The target was acylphosphatase from Eubacteriales.

Target sequence: MIRKHLYVMGRVQGVGFRFFAQRQAAAFHLSGYVQNLDNGMVELEIQGEPEDIEKFLLAVSRGTTWIQPERIWQEDMPVTPESGFYRKG

Starting nanobody, numbered sequentially rather than by an antibody scheme: EVQLQASGGGLVQAGGSLRLSCAASRSLSSFTILGWYRQAPGKQRELVASIIGGRSTYYPDSVKGRFAISRDNAENTVYLQMNSLKPEDTAVYYCNTRSRDHESFWGQGTQVTVSS

Co-folded model of the target and the binder:
């Protein structure tokens, strides 16, 4: 069990990203949150098994027809008691 | 509680250069994201440069290779060097910082006008 803090840059707001992230988090058994920032980035925290986090990051980096991530910044952070994956804000 | 003062805008001919400055009222090391944004009339504000996590830089394709973000920690100042300016770069430019506590701070804008 590990937790990561992420900032995603590119064409990522107003294109269904937060819904996509929720579906991927459910598929890979991750907890945390996703939030649009007022600076155009999307912020996430994701928590789960390392292998599942790798699958999530690959899915996000590929995007969709409308979701075109250009850069993902990530940093490890402490695990915290949490279930579910939420849209903030 | 954080004051950001953007300056250095002006009128410049296409192909020219400008350097924008953004002075912060506290240490730049207290922010996880430092960034420059622009907004042209009738358009949404867009990111043009950022430093994330103290050293990771990002530029959208529209300015990559022409704009460079930098910082001076001793002066608590973030810079945007803009080269090879085009009429499309005409906008009000803003700086923004985001703290580790998830607070976002915006400076007042500085007008950049690029004539053909």
């Amino acid at each position: 069990m590990i937790r990561k803090h992420l900032y995603v840059m590119g064409r990522v707001q107003g294109v269904g990203f937060r819904f996509f992230a929720q579906r991927q988090a459910a598929a890979f058994h991750l907890s945390g949150y996703v939030q649009n920032l007022d600076n155009g980035m999307v912020e996430l925290e994701i928590q789960g098994e390392p292998e599942d986090i790798e699958k999530f990051l690959l899915a996000v980096s590929r995007g969709t027809t409308w979701i075109q991530p250009e850069r993902i910044w990530q940093e490890d952070m402490p695990v915290t008691p949490e279930s579910g994956f939420y849209r903030k804000g | 509680e954080v004051q950001l003062q953007a300056s250095g805008g002006g009128l410049v001919q296409a192909g020219g250069s400008l350097r924008l400055s953004c002075a912060a009222s506290r240490s730049l090391s207290s922010f996880t994201i430092l960034g420059w944004y622009r907004q042209a009339p009738g358009k949404q504000r867009e990111l043009v440069a950022s430093i994330i996590g103290g050293r990771s830089t990002y530029y959208p394709d529209s300015v990559k290779g022409r704009f460079a973000i930098s910082r001076d920690n001793a002066e608590n100042t973030v810079y945007l060097q803009m080269n090879s300016l085009k009429p499309e770069d005409t906008a009000v430019y803003y700086c923004n910082t985001r703290s580790r506590d998830h607070e976002s701070f915006w400076g007042q804008g500085t007008q950049v006008t690029v004539s053909s």

All structures and binding effects described here were computed, and none was measured in an experiment.

The first round made S99T, following which the complex showed improved predicted binding. Neither serine nor threonine at this CDR3 position held a steady contact with the target, so the effect was probably indirect, perhaps through the branched side chain adjusting the loop. Next door, the binder's R98 moved its salt bridge from target E43 to D38, while the binder's R100 came to rest against target H5 and paired with E45. The S99T design became the current lead.

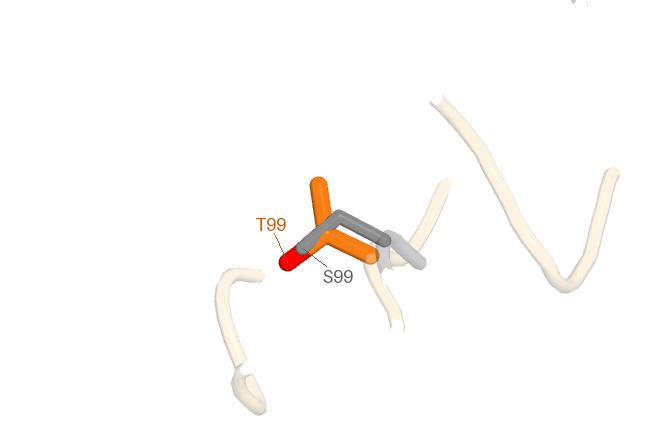
S99T is shown with the old side chain in gray and the new in orange; target residues, blue in close-ups, are too distant to be drawn here. Throughout, dashed lines are the polar contacts of just the one model drawn; the description keeps to bonds found in a majority of the models.

Versus the current lead, the I33F variant of round two was predicted to be the weaker binder. In CDR1, I33 had lain against Y7 and M41 on the target's strands, whereas phenylalanine kept only M41. New hydrogen bonds formed elsewhere to target Y7 and N39, but they apparently could not offset the losses, which included the salt bridge from the binder's R98 to target D38. Isoleucine stayed.

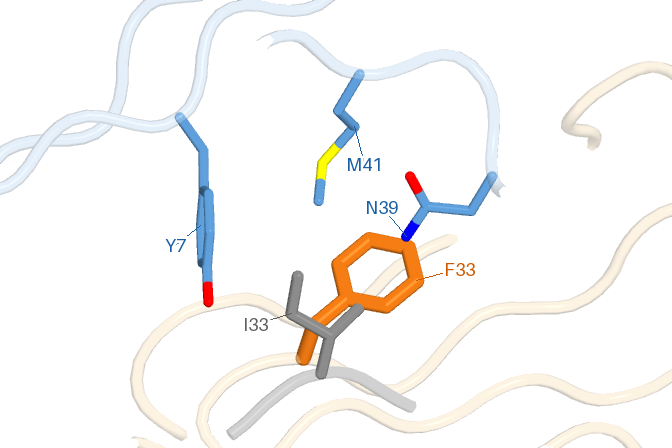
I33F is shown with target residues Y7, N39 and M41.

In round three, the R98M variant's modelled engagement with the target intensified greatly. Methionine gave up the salt bridge to target D38 but kept the contact with L37 and added one with N39. The binder's H102 traded its hydrogen bond to target E43 for a hydrogen bond and packing with Y7, and framework Y37 bonded to the backbone of target N39. A flexible, uncharged side chain seemed to suit this spot, even though the binder's R100 let go of target H5 and E45. R98M was carried forward.

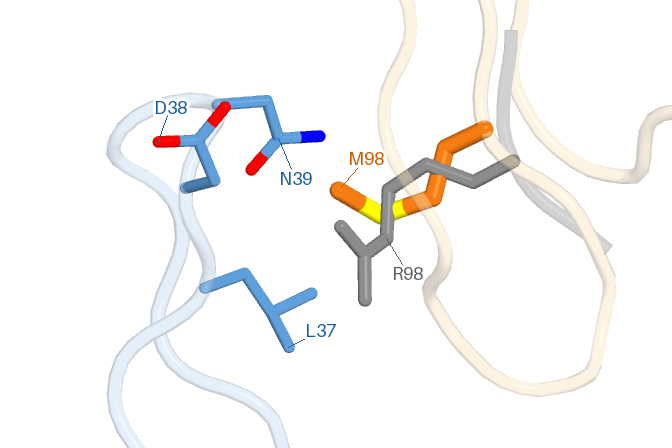
R98M is shown beside target residues L37, D38 and N39.

With I52A in round four, the predicted association deteriorated sharply. The CDR2 isoleucine had spanned four target side chains, Y7, M9, M41 and W73, which form a largely hydrophobic patch on the sheet. Alanine reached only W73, presumably leaving much of that patch poorly covered, and the binder's S104 and W106 also lost contacts with target D38. The change was dropped.

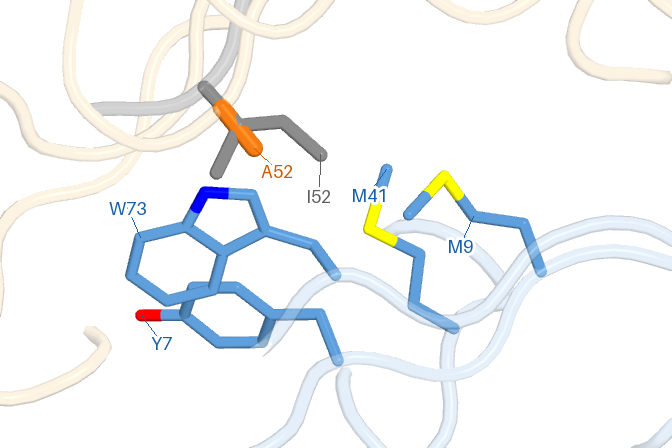
I52A is shown against target residues Y7, M9, M41 and W73.

Once I33F+M98F was introduced in round five, the computed interaction weakened severely. The binder's F33 again lost target Y7, while F98 picked it up alongside L37 and N39. Meanwhile the binder's H102 lost its hydrogen bond to that tyrosine, and Y58 in CDR2 no longer leaned on target M9 and E70. Two new rings may have crowded the interface, although the share due to M98F could not be separated out. Neither change was kept.

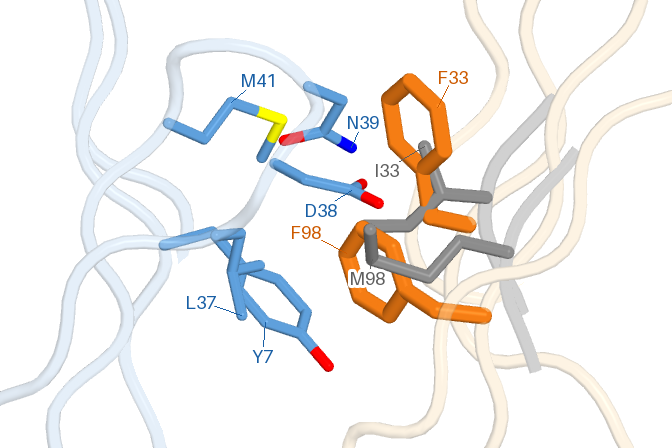
I33F+M98F is shown with target residues Y7, L37, D38, N39 and M41.

S50H, in round six, seemed to diminish predicted affinity. The small CDR2 serine had only grazed target M9 and M41, and histidine made fuller contact with both. However, the binder's Y58 lost its own hold on M9, and its S104 and W106 lost contacts with target D38. The ring may have won its place by displacing useful neighbors, and the current lead retained serine.

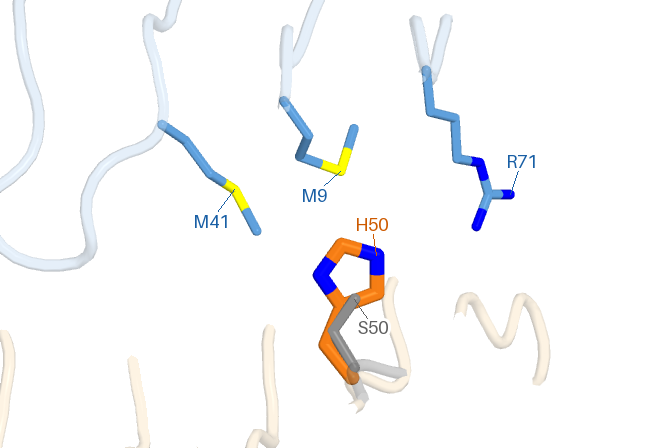
S50H is shown near target residues M9, M41 and R71.

Following T32I+D101T in round seven, the complex showed better binding in the prediction. In CDR1, T32 had merely brushed target Y7, whereas isoleucine settled against both Y7 and W73. Position 101 in CDR3 had no lasting target contact before or after. Added hydrophobic cover for the two aromatic rings was the visible explanation, but neither change was tested alone, and removing the aspartate's charge might also have mattered. Both joined the current lead.

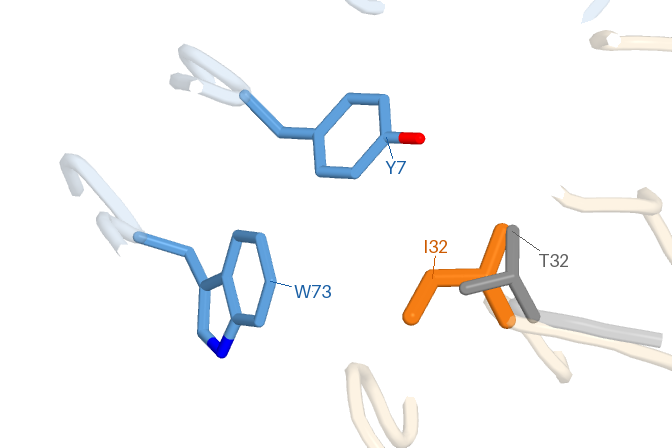
T32I is shown with target residues Y7 and W73.

Against that new lead, the Y58F variant of round eight was predicted to be about as good a binder. Phenylalanine preserved this CDR2 residue's packing with target M9, E70 and R71, and lost only the hydrogen bond to E70. That suggested the ring did most of the work and the hydroxyl added little. With no clear gain, tyrosine remained.

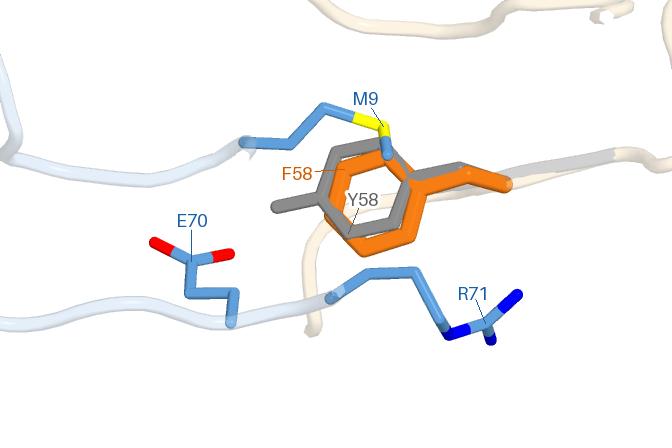
Y58F is shown beside target residues M9, E70 and R71.

In round nine, the H102N variant's predicted engagement faded markedly. The CDR3 histidine had hydrogen-bonded to target Y7 and Q35 while nestling against Y7, L37 and E43. Asparagine bonded to Q35 and E43 and still touched L37, but it lost Y7 altogether, and the binder's W106 lost its bond to target D38. Polar groups alone apparently could not replace a ring that both packed and bonded, so histidine stayed.

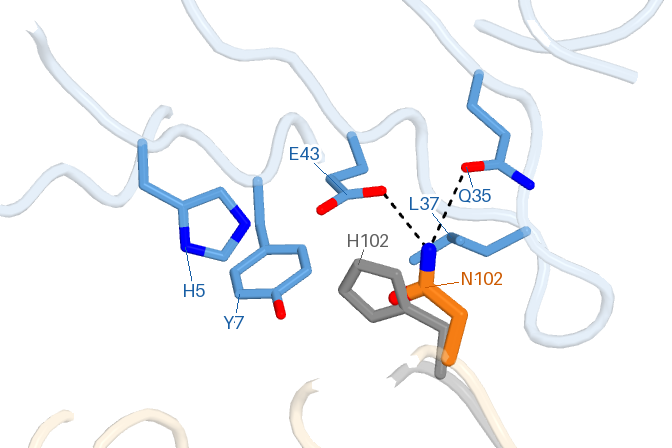
H102N is shown among target residues H5, Y7, Q35, L37 and E43.

With I33L+R100Y in round ten, the modelled association became much poorer. Leucine, although the same size as isoleucine, kept target M41 and lost Y7. In CDR3, R100 had by now formed a salt bridge with target E75, and tyrosine found no stable partner in its place. The backbone hydrogen bond from the binder's T57 to target R71 went too. Either change could have done the damage, and both were discarded.

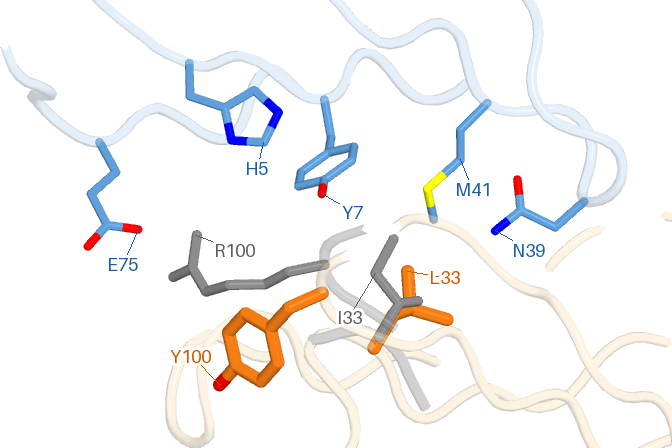
I33L+R100Y is shown with target residues H5, Y7, N39, M41 and E75.

Once H102T was introduced in round eleven, the predicted interaction weakened. Threonine retained only the contact with target L37, giving up Y7, Q35 and E43, which again pointed to the value of the histidine ring. The penalty was smaller than for asparagine, a difference the contacts did not explain. The current lead was unchanged.

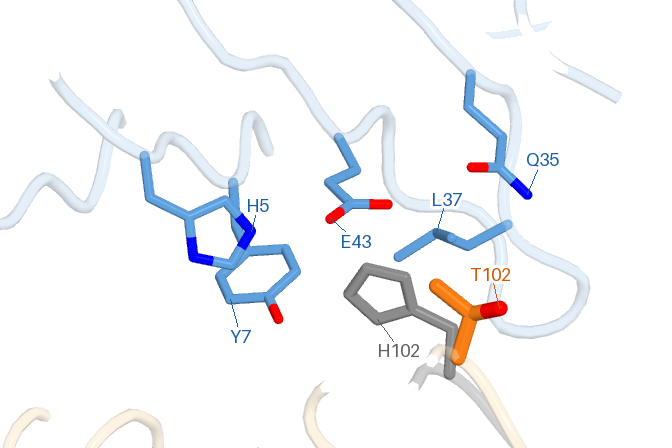
H102T is shown among target residues H5, Y7, Q35, L37 and E43.

In round twelve, I52M+N96A appeared to cut computed affinity substantially. Methionine at 52 held target M9 and W73 but lost Y7 and M41, while alanine at 96 in CDR3 removed a glancing contact with target N39. The binder's W106 gained packing with N39 but lost its bond to target D38. Incomplete cover of the hydrophobic patch would fit the I52A result, though N96A may have contributed. The pair was not retained.

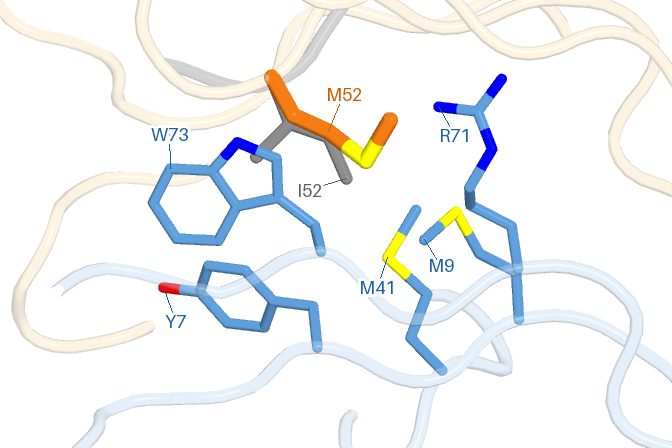
I52M is shown against target residues Y7, M9, M41, R71 and W73.

Following G53N in round thirteen, predicted binding was essentially unchanged. The CDR2 glycine had scarcely reached target W73, and asparagine lay against it without altering other contacts. Perhaps the small gain in packing was offset by the cost of partly burying an amide. Glycine was left in place.

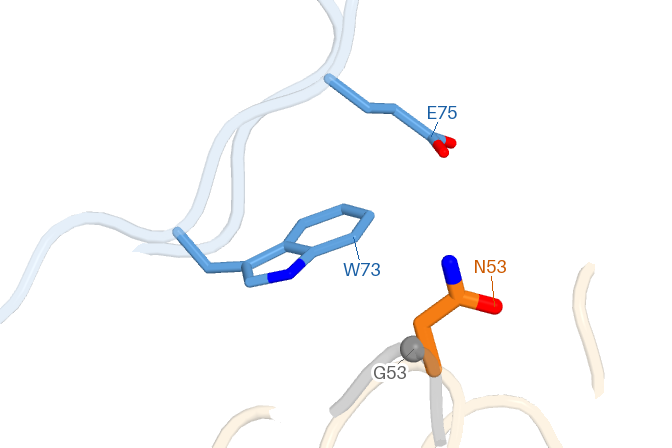
G53N is shown near target residues W73 and E75.

Compared with the current lead, the I33M variant of round fourteen was expected to be the weaker binder. Where isoleucine had sat firmly on target Y7 and M41, methionine only skimmed N39 and M41. The binder's M98 shifted from target N39 onto Y7 and M41, but this did not rescue the design, which was set aside. Phenylalanine, leucine and methionine at 33 had all lost target Y7, suggesting that isoleucine's branched shape mattered beyond its hydrophobicity.

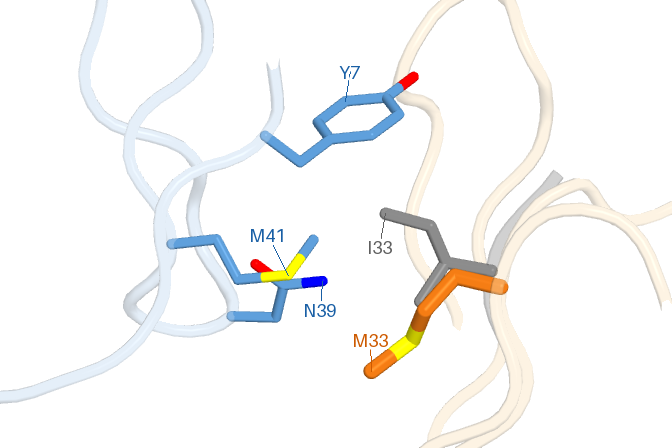
I33M is shown with target residues Y7, N39 and M41.

In round fifteen, the R100N+H102Q variant's modelled engagement fell away steeply. Asparagine at 100 lost the salt bridge to target E75 and made only marginal contact with H5 and Y7. Glutamine at 102 imitated histidine in part, bonding to target Y7 and touching L37 and E43, but lacked the packing on Y7 and the bond to Q35. The loss could not be divided between the two changes, and neither was adopted.

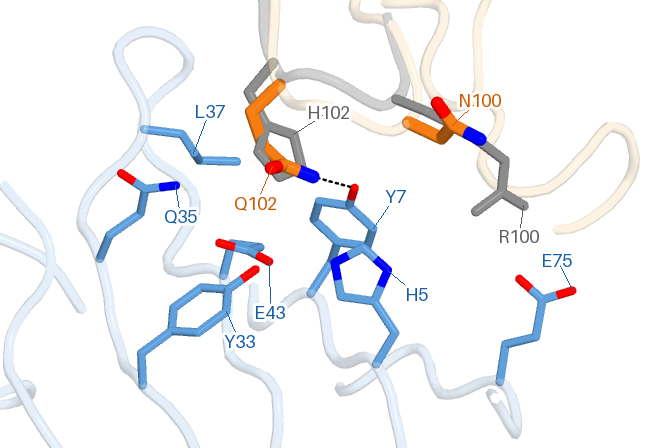
R100N+H102Q is shown with target residues including Y7, Q35, L37, E43 and E75.

With Y58P in round sixteen, the predicted association deteriorated. Proline kept target R71 but lost M9 and E70, and the binder's neighboring T57 lost its backbone hydrogen bond to R71. New contacts, from binder L47 and T57 to target M9 and from binder R55 to the backbone of target Q74, did not make up the difference. Given that phenylalanine was tolerated, the likely causes were the missing aromatic ring and proline's constraint on the backbone. Tyrosine was kept.

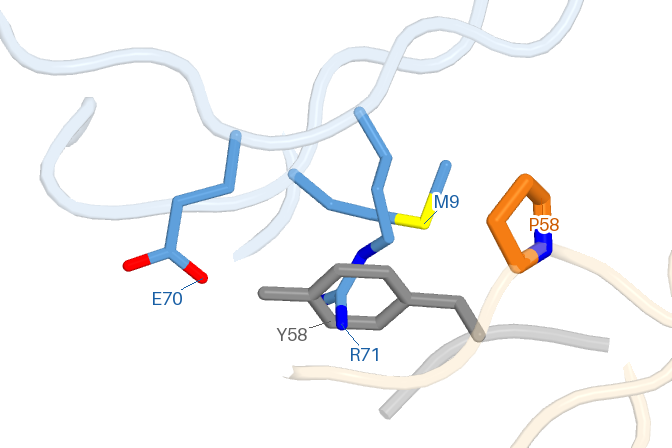
Y58P is shown beside target residues M9, E70 and R71.

Once I52W was introduced in round seventeen, the computed interaction weakened greatly. Tryptophan touched the same target residues as isoleucine, Y7, M9, M41 and W73, so its own contacts did not explain the result. Elsewhere, the binder's I32 lost target Y7 and its S104 and W106 lost contacts with D38, while new ones appeared at target H5 and M9. The bulky indole may have pushed the binder into a less favorable seating, and the change was rejected.

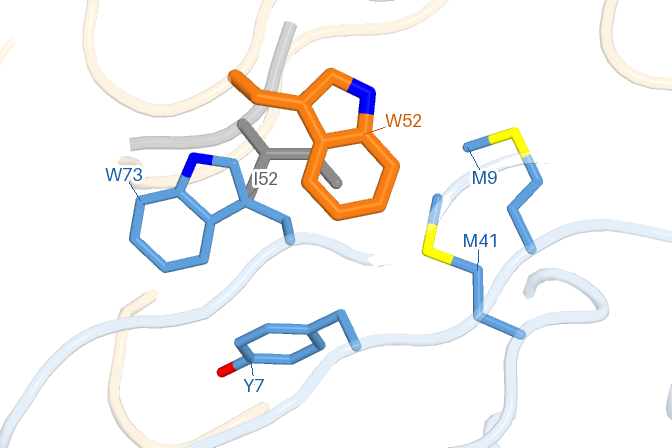
I52W is shown against target residues Y7, M9, M41 and W73.

The best design overall carried T32I+R98M+S99T+D101T. It was predicted to bind far better than the starting nanobody, and its interface was modelled with confidence.

Final sequence: EVQLQASGGGLVQAGGSLRLSCAASRSLSSFIILGWYRQAPGKQRELVASIIGGRSTYYPDSVKGRFAISRDNAENTVYLQMNSLKPEDTAVYYCNTMTRTHESFWGQGTQVTVSS

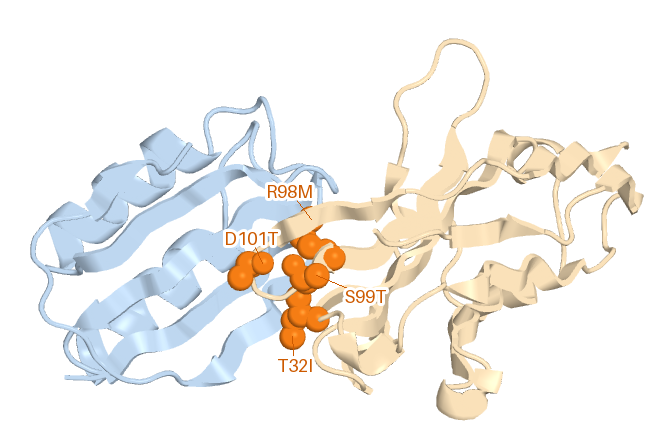
The whole final complex is shown with the target in pale blue, the binder in pale orange and the side chains that differ from the start as orange spheres.

Taken together, the predictions favored a binder that covered the target's Y7, M9, M41 and W73 with closely fitting hydrophobic side chains. That meant isoleucine at binder positions 33 and 52, and probably at 32, whose gain came together with D101T. They also favored an aromatic ring at 58, either tyrosine or phenylalanine, against target M9, E70 and R71, next to the backbone hydrogen bond from binder T57.

In CDR3, the preferred residues were methionine at 98 against target L37 and N39, threonine at 99 in an apparently indirect role, and histidine at 102 to pack on target Y7 and bond to Y7 and Q35. The binder's R100 paired with target E75, though its value was never isolated, and the binder's Y37, S104 and W106 held the target loop at D38 and N39. The predictions argued against shrinking or enlarging binder position 52, reshaping 33, placing histidine at 50 or proline at 58, and exchanging H102 for a smaller polar residue. Added contacts tended to bring no benefit when they came at the expense of this core.